User: The target is a NUDIX hydrolase from Burkholderiaceae.

Target sequence: MSPDPVIARDDDAMPAPQNTPPAYAVLYDDFGTFLIATKRERSYYYLSENGETVNYRGIDLTGKKGGGLNALPGGRNDENDTEKCARREFFEETGVELPRSVGPDRTKIKSFERDAYSAAYFRAKTGEVASTFSAISSISLPNSRDIVAKIIKEKYTQRSQVMDYVVREKFSVWPQDNELDSVACWNIKNSNQWDKIKSWRGDQVIGWYYEVLKYLRVDIFNLNV

Starting minibinder: MLLKFNVEDFKTAEEIRKFLKGEAADVVKKFFGGIDDEHIDEMSLKELKAFLKMLQQMQEQDQ

Predicted complex (target, then binder):
């Protein structure tokens, strides 16, 4: 028997705009260390408008979506709150919570390009960027790779099949969204790494990460461009 | 020129602290300039192992 019919919304009355700009997460410490990612070229499970999607053939993220390029964790801000969105997206993409010590008093918010995007700058204590990096790189992302391998091997098409596997293997730390390939720690004071970031300026796909990281370098660390 | 080490060879936090303050001190200063003995002493064993992994990664990227 057919389930409930799809209920069409009455759209004659336009709601107020609900979407806020995308929000990005910058986890950094007082020594200039920050977490940066590389985006996957192909994703096998992800969160979408209609919930959770699993695709054993994968979705191509190259080109305009930035697959294979550096990225900051982030996404669309349905909370209308840059800090809350950046925290949620960080957890969804990395599988690891931001350090407990990073509350509102250690967080700066910046909007860019007339609110076209925003970032939250989470100021960690000594050692916390490193421990977060280690949890992501040594536990969470390896677990995600195991999950992807299982999806491909068994040709999963449903989230419930993935969840049964996750429960069976007792994965407790894994990303909800298979968008990241790897993470690294860079230092905003490092001239070679800053030269790489400057090369992103104006790029249609990753140029906004230059603007986000320029704020970290110039406004937070008081360094030259 | 790379400082070579295996994180798994360290058994205690004190072994890591001595390594960071001694053999690795120049590398730590290169990447973390303002970190001092107090900051190293306040990290747990888990955090110290994570710090070593991060230091390895930063050396690799500096190549």
């Amino acid at each position: 028997m057919s389930p409930d019919p799809v209920i069409a919304r009455d759209d004659d009355a336009m709601p107020a705009p609900q979407n806020t700009p995308p929000a990005y997460a910058v986890l950094y410490d007082d020594f200039g260390t920050f977490l940066i990612a590389t985006k996957r070229e192909r994703s096998y499970y992800y969160l979408s408008e209609n919930g959770e999607t699993v695709n054993y053939r994968g979705i191509d993220l190259t080109g305009k979506k930035g697959g294979g390029l550096n990225a900051l964790p982030g996404g669309r801000n349905d909370e209308n709150d840059t800090e809350k969105c950046a925290r949620r997206e960080f957890f969804e993409e990395t599988g690891v919570e931001l350090p407990r010590s990073v509350g509102p008093d250690r967080t700066k918010i910046k909007s860019f390009e007339r609110d076209a995007y925003s970032a939250a700058y989470f100021r960690a204590k000594t050692g916390e960027v490193a421990s977060t990096f280690s949890a992501i790189s040594s536990i969470s992302l390896p677990n995600s790779r195991d999950i992807v391998a299982k999806i491909i091997k068994e040709k999963y098409t449903q989230r419930s099949q993935v969840m049964d596997y996750v429960v069976r293997e007792k994965f407790s730390v894994w990303p909800q969204d298979n968008e990241l390939d790897s993470v690294a720690c860079w230092n905003i004071k490092n001239s070679n790494q800053w030269d790489k970031i400057k090369s992103w300026r104006g790029d249609q796909v990753i140029g906004w990460y230059y603007e986000v990281l320029k704020y970290l370098r110039v406004d937070i660390f008081n360094l030259n461009v | 020129m790379l400082l070579k080490f295996n994180v798994e060879d360290f058994k205690t936090a004190e072994e890591i602290r001595k390594f960071l303050k001694g053999e690795a001190a120049d590398v730590v200063k290169k990447f973390f300039g303002g970190i001092d003995d107090e900051h190293i002493d306040e990290m747990s064993l888990k955090e110290l192992k994570a710090f070593l992994k991060m230091l390895q990664q930063m050396q690799e990227q500096d190549q």

All structures and binding changes here are computed with a structure prediction model, not measured in the lab.

What do the binder changes F31T and A50V do?

Model: F31 is in the binder's helix 2 and A50 in helix 4, but the starting design has no reliable placement, so their contacts are unknown. The variant is a poorer predicted binder. It cannot be placed reliably either, which leaves the cause open.

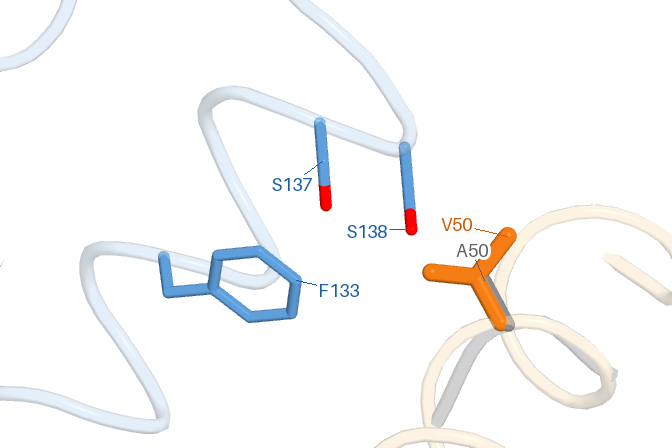
A50V near target F133, S137 and S138 (blue), with the old binder laid onto the new pose, the old side chain gray and the new one orange. Only one of the repeated predictions is pictured each time, with dashes for its possible hydrogen bonds; only those that persist from model to model count as bonds in the text.

User: What about M43L?

Model: M43 is a loop residue with no assignable partner. Predicted affinity falls with leucine. The binding position stays uncertain, so contacts offer no explanation.

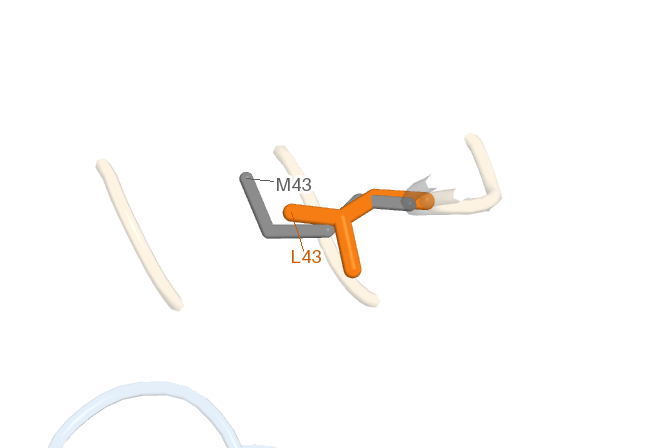
M43L, with the old binder laid onto the new pose and no target residue near enough to draw.

User: And I35R?

Model: I35 also lies in a loop, its contacts unknown. This variant is inferior by the score. It trades a hydrophobic side chain for a charged one, but there is no dependable pose in which to judge that.

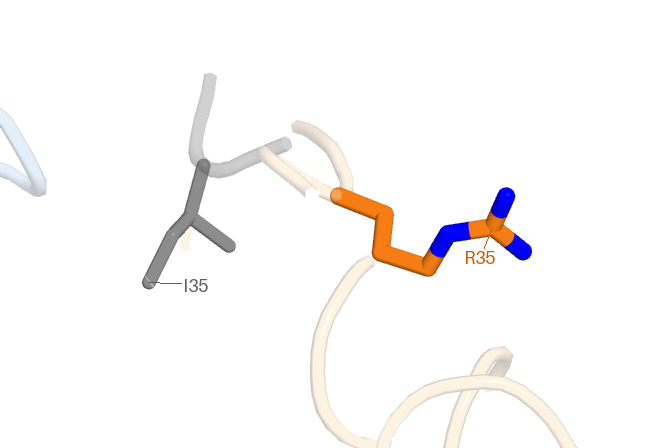
I35R, with the old binder superposed on the new pose and no target residue within drawing range.

User: How does F51Y fare?

Model: F51, in helix 4, has no established contacts. Adding a hydroxyl to its ring lowers predicted affinity, and the docking remains too uncertain to say why.

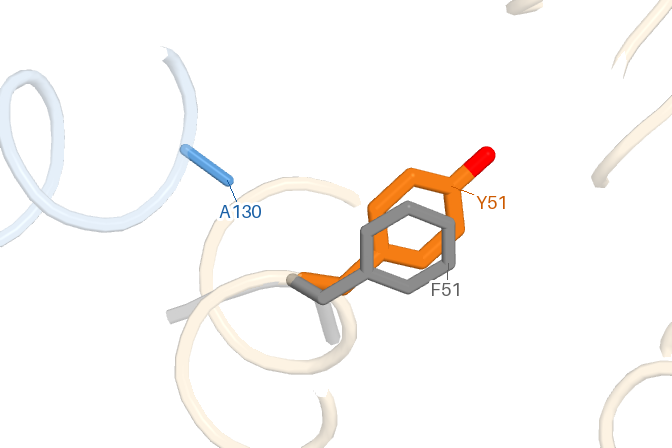
F51Y beside target A130.

User: What does D62E do?

Model: D62 sits near the end of helix 4, with partners again undefined. Predicted affinity is essentially unchanged. The longer acid brings no settled pose, and the starting design remains the parent sequence.

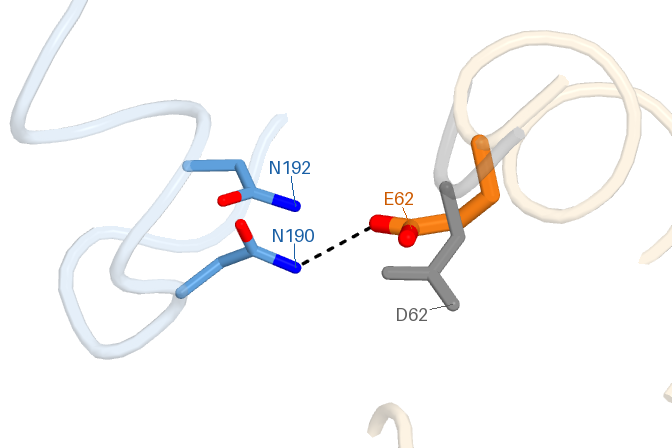
D62E with target N190 and N192.

User: And Q61E, next door?

Model: Q61 likewise has no trustworthy contacts. The modelled interface improves, and this variant becomes the parent sequence. The binder now has a defined position, with E61 grazing target A184, W186 and Q193. Glutamate adds negative charge at nearly the same size, though such faint contacts hardly explain the gain.

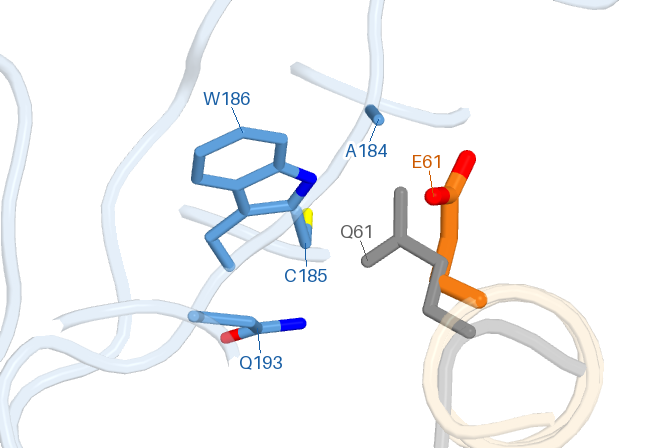
Q61E with target A184, C185, W186 and Q193.

User: What happens with A50S?

Model: In the parent sequence, A50 rests against target A130. Predicted affinity falls sharply, and the binder loses its reliable placement. A snug, nonpolar contact between two alanines probably accommodates a hydroxyl poorly. The earlier valine variant is consistent with limited room here, although it carries a second change.

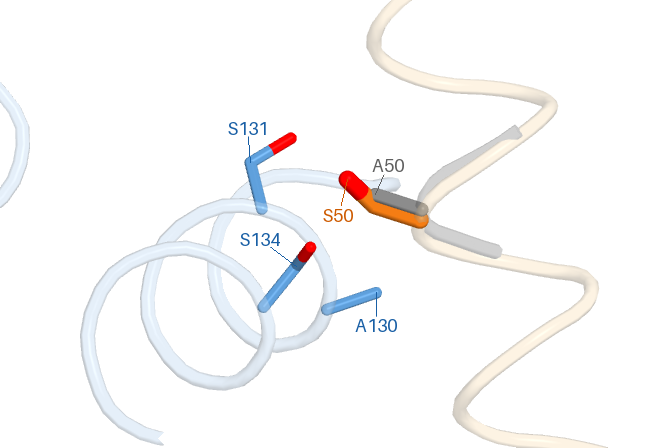
A50S with target A130, S131 and S134.

User: How about I35L?

Model: Binder I35 lies against target F31. The variant is a far better predicted binder and becomes the parent sequence. L35 meets the same ring, so its different branching may simply fit better. A hydrophobic contact here would also account for the poorer result with arginine.

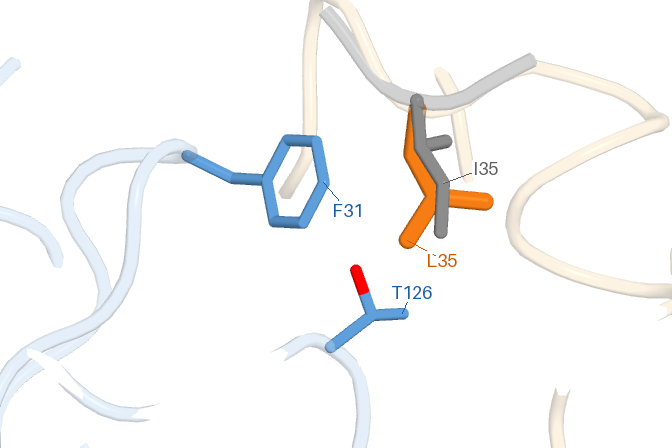
I35L with target F31 and T126.

User: What do E47D and D62M do together?

Model: Both are in helix 4, where E47 brushes target T126, G127 and S131, and D62 just reaches target N190. The modelled interface deteriorates severely. D47 hydrogen-bonds to target S131 and M62 skims target N190 and N192, but binder M58 loses its packing against target C185. That loss may outweigh the new bond, though neither change can be blamed alone.

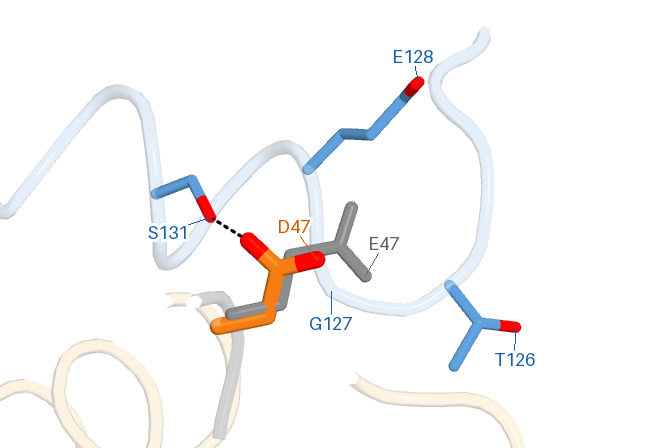
E47D with target T126, G127, E128 and S131.

User: And F31L with K46D?

Model: Binder F31 hydrogen-bonds through its backbone to target N187, while K46, in helix 4, makes no lasting contact. Predicted affinity rises, and both changes are kept. L31 retains the backbone bond, and D46 has no steady partner either. Binder G33 gains a backbone hydrogen bond to target K189, while binder F32 stops packing against target T33. The loop may be settling differently, but the effects of the two changes cannot be separated.

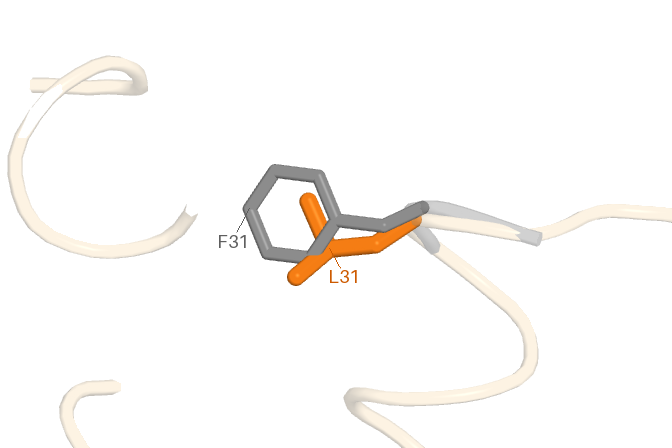
Binder F31L, with no target residue close enough to show.

User: What does G33P do in that loop?

Model: G33 supplies the backbone bond to target K189. The proline variant is superior by the score and becomes the parent sequence. P33 packs against K189 in place of the bond. Its ring probably stiffens the loop while offering a nonpolar surface to the lysine's long carbon chain.

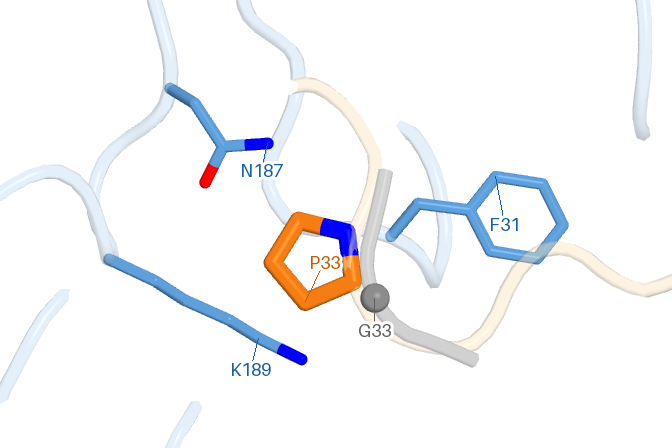
G33P with target F31, N187 and K189.

User: How do K53W and Q57K fare?

Model: In helix 4, K53 lightly touches target F133, S134 and S138. Q57 packs against target F133, A184 and C185 and hydrogen-bonds to the C185 backbone. Predicted affinity holds about level, so the parent sequence stays. W53 presses against target F133, S134 and S138 and hydrogen-bonds to S137, whereas K57 keeps only the F133 contact. Gains at one position may cancel losses at the other.

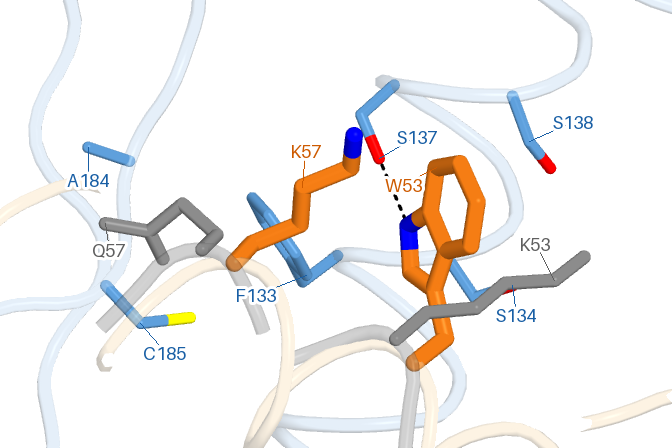
K53W and Q57K with target F133, S134, S137, S138, A184 and C185.

User: What about F32I, H39F, E47D and K53L?

Model: Loop residue F32 grazes target T33 and N187, and H39, in helix 3, leans on target F31 and T126. E47 brushes target T126, G127, E128 and S131, and K53 has the light contacts just described. Predicted affinity is lower for this combination.

I32 now packs against target F31, F39 and L53 keep their predecessors' partners, and D47 hydrogen-bonds to target S131. Binder P33 gains a backbone bond to target K189, but binder L31 loses its bond to target N187, and binder M43 its packing against target T126. Both variants containing E47D do worse, which makes it a suspect, though it never appears alone.

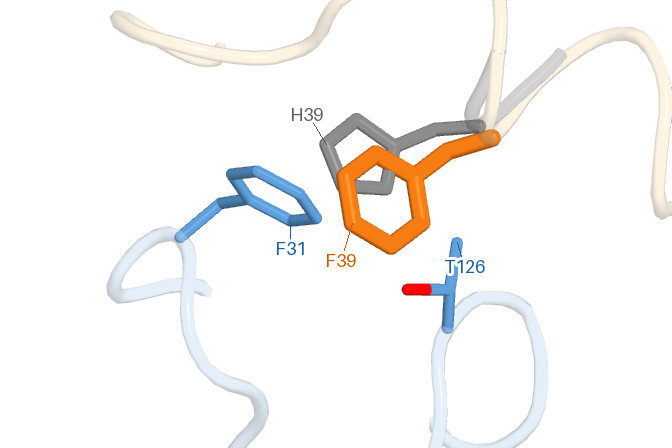
H39F with target F31 and T126.

User: And D36N?

Model: D36 is a loop residue without a consistent target partner. The variant is comparable by the score and is not carried forward. N36 has no such partner either, so the charge here probably matters little.

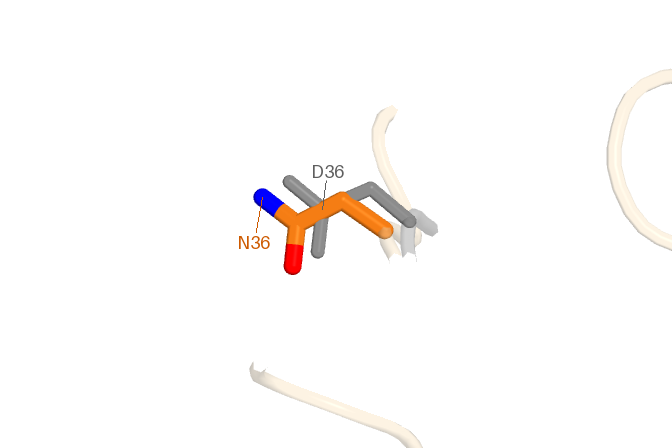
D36N, with no target residue near enough to appear.

User: What comes of N6D, F32I, K53E and Q57N?

Model: N6, in a loop, has no stable target contact. F32 skims target T33 and N187, and K53 skims target F133, S134 and S138. Q57 sits against target F133, A184 and C185, bonding to the C185 backbone. The modelled interface improves, and all four changes enter the parent sequence.

D6 remains without a partner, I32 packs against target F31, and E53 hydrogen-bonds to target S134 and S138. The shorter N57 keeps the backbone bond and the packing against target F133 and A184. Binder M58 also gains packing against target T33, and binder E61 against target A184 and W186. A carboxylate suits serine hydroxyls, and helix 4 may sit closer, but no single change can take the credit.

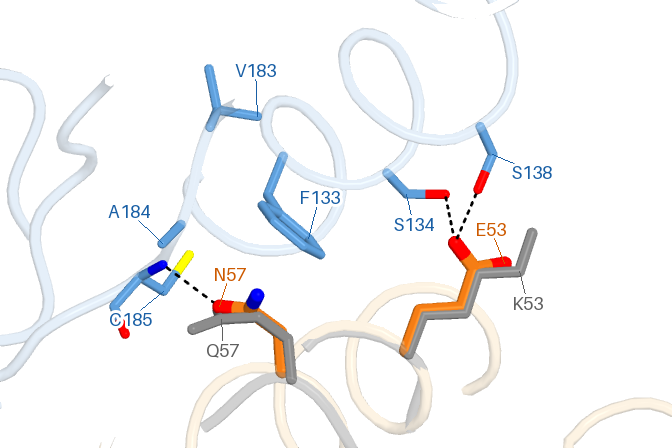
Q57N and K53E with target F133, S134, S138, V183, A184 and C185.

User: What does P33W do?

Model: P33 rests against target K189. This variant is a much poorer predicted binder. W33 still meets K189, but binder M54 loses its packing against target V129 and F133, and binder M58 against target T33. Exchanging proline's constrained backbone for a bulky side chain may reshape the loop and displace helix 4.

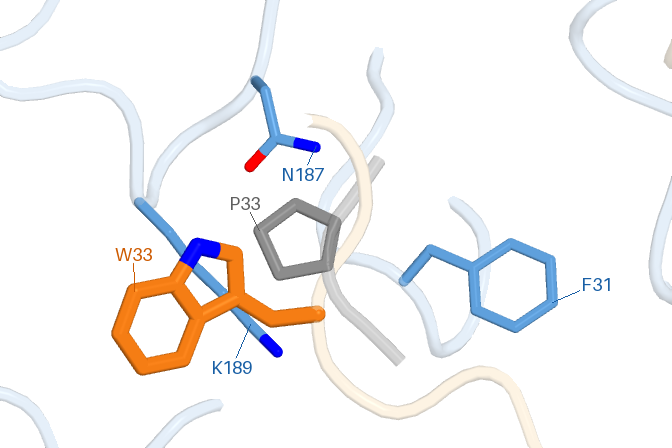
P33W with target F31, N187 and K189.

User: Which design is best overall, and what does this target want?

Model: The best carries N6D, F31L, F32I, G33P, I35L, K46D, K53E, Q57N and Q61E. Its predicted affinity is far higher than the starting design's, and its interface is modelled with confidence.

Final sequence: MLLKFDVEDFKTAEEIRKFLKGEAADVVKKLIPGLDDEHIDEMSLDELKAFLEMLQNMQEEDQ

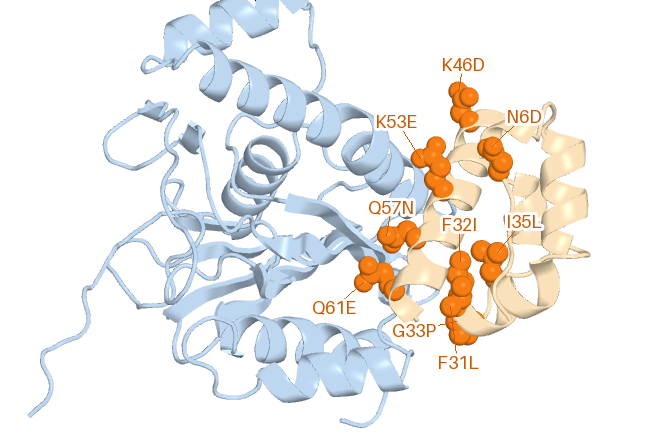
The final complex, with the target pale blue, the binder pale orange and side chains that differ from the start as orange spheres.

The predictions favor an interface built around the binder's helix 4. At its nonpolar center, small A50 and aromatic F51 meet target A130, M54 spans target T33, V129, A130, F133 and C185, and M58 covers target T33 and C185. Around them, acids and an amide make hydrogen bonds: E53 to target S134 and S138, N57 to the target C185 backbone, E61 to target W186, and D62 to target N190.

In a second patch, the predictions favor aliphatic I32 and L35, alongside H39, against target F31. Rigid P33 meets target K189, the L31 backbone bonds to target N187, and M43 rests on target T126 and G127. Support is clearest for L35, P33 and E61, since each raises predicted affinity as a single change.

The predictions disfavor serine at binder position 50 and tryptophan at 33 strongly, and also arginine at 35, leucine at 43, tyrosine at 51 and possibly aspartate at 47. An extra hydrogen bond appears a poor trade when it comes with a loss of methionine packing.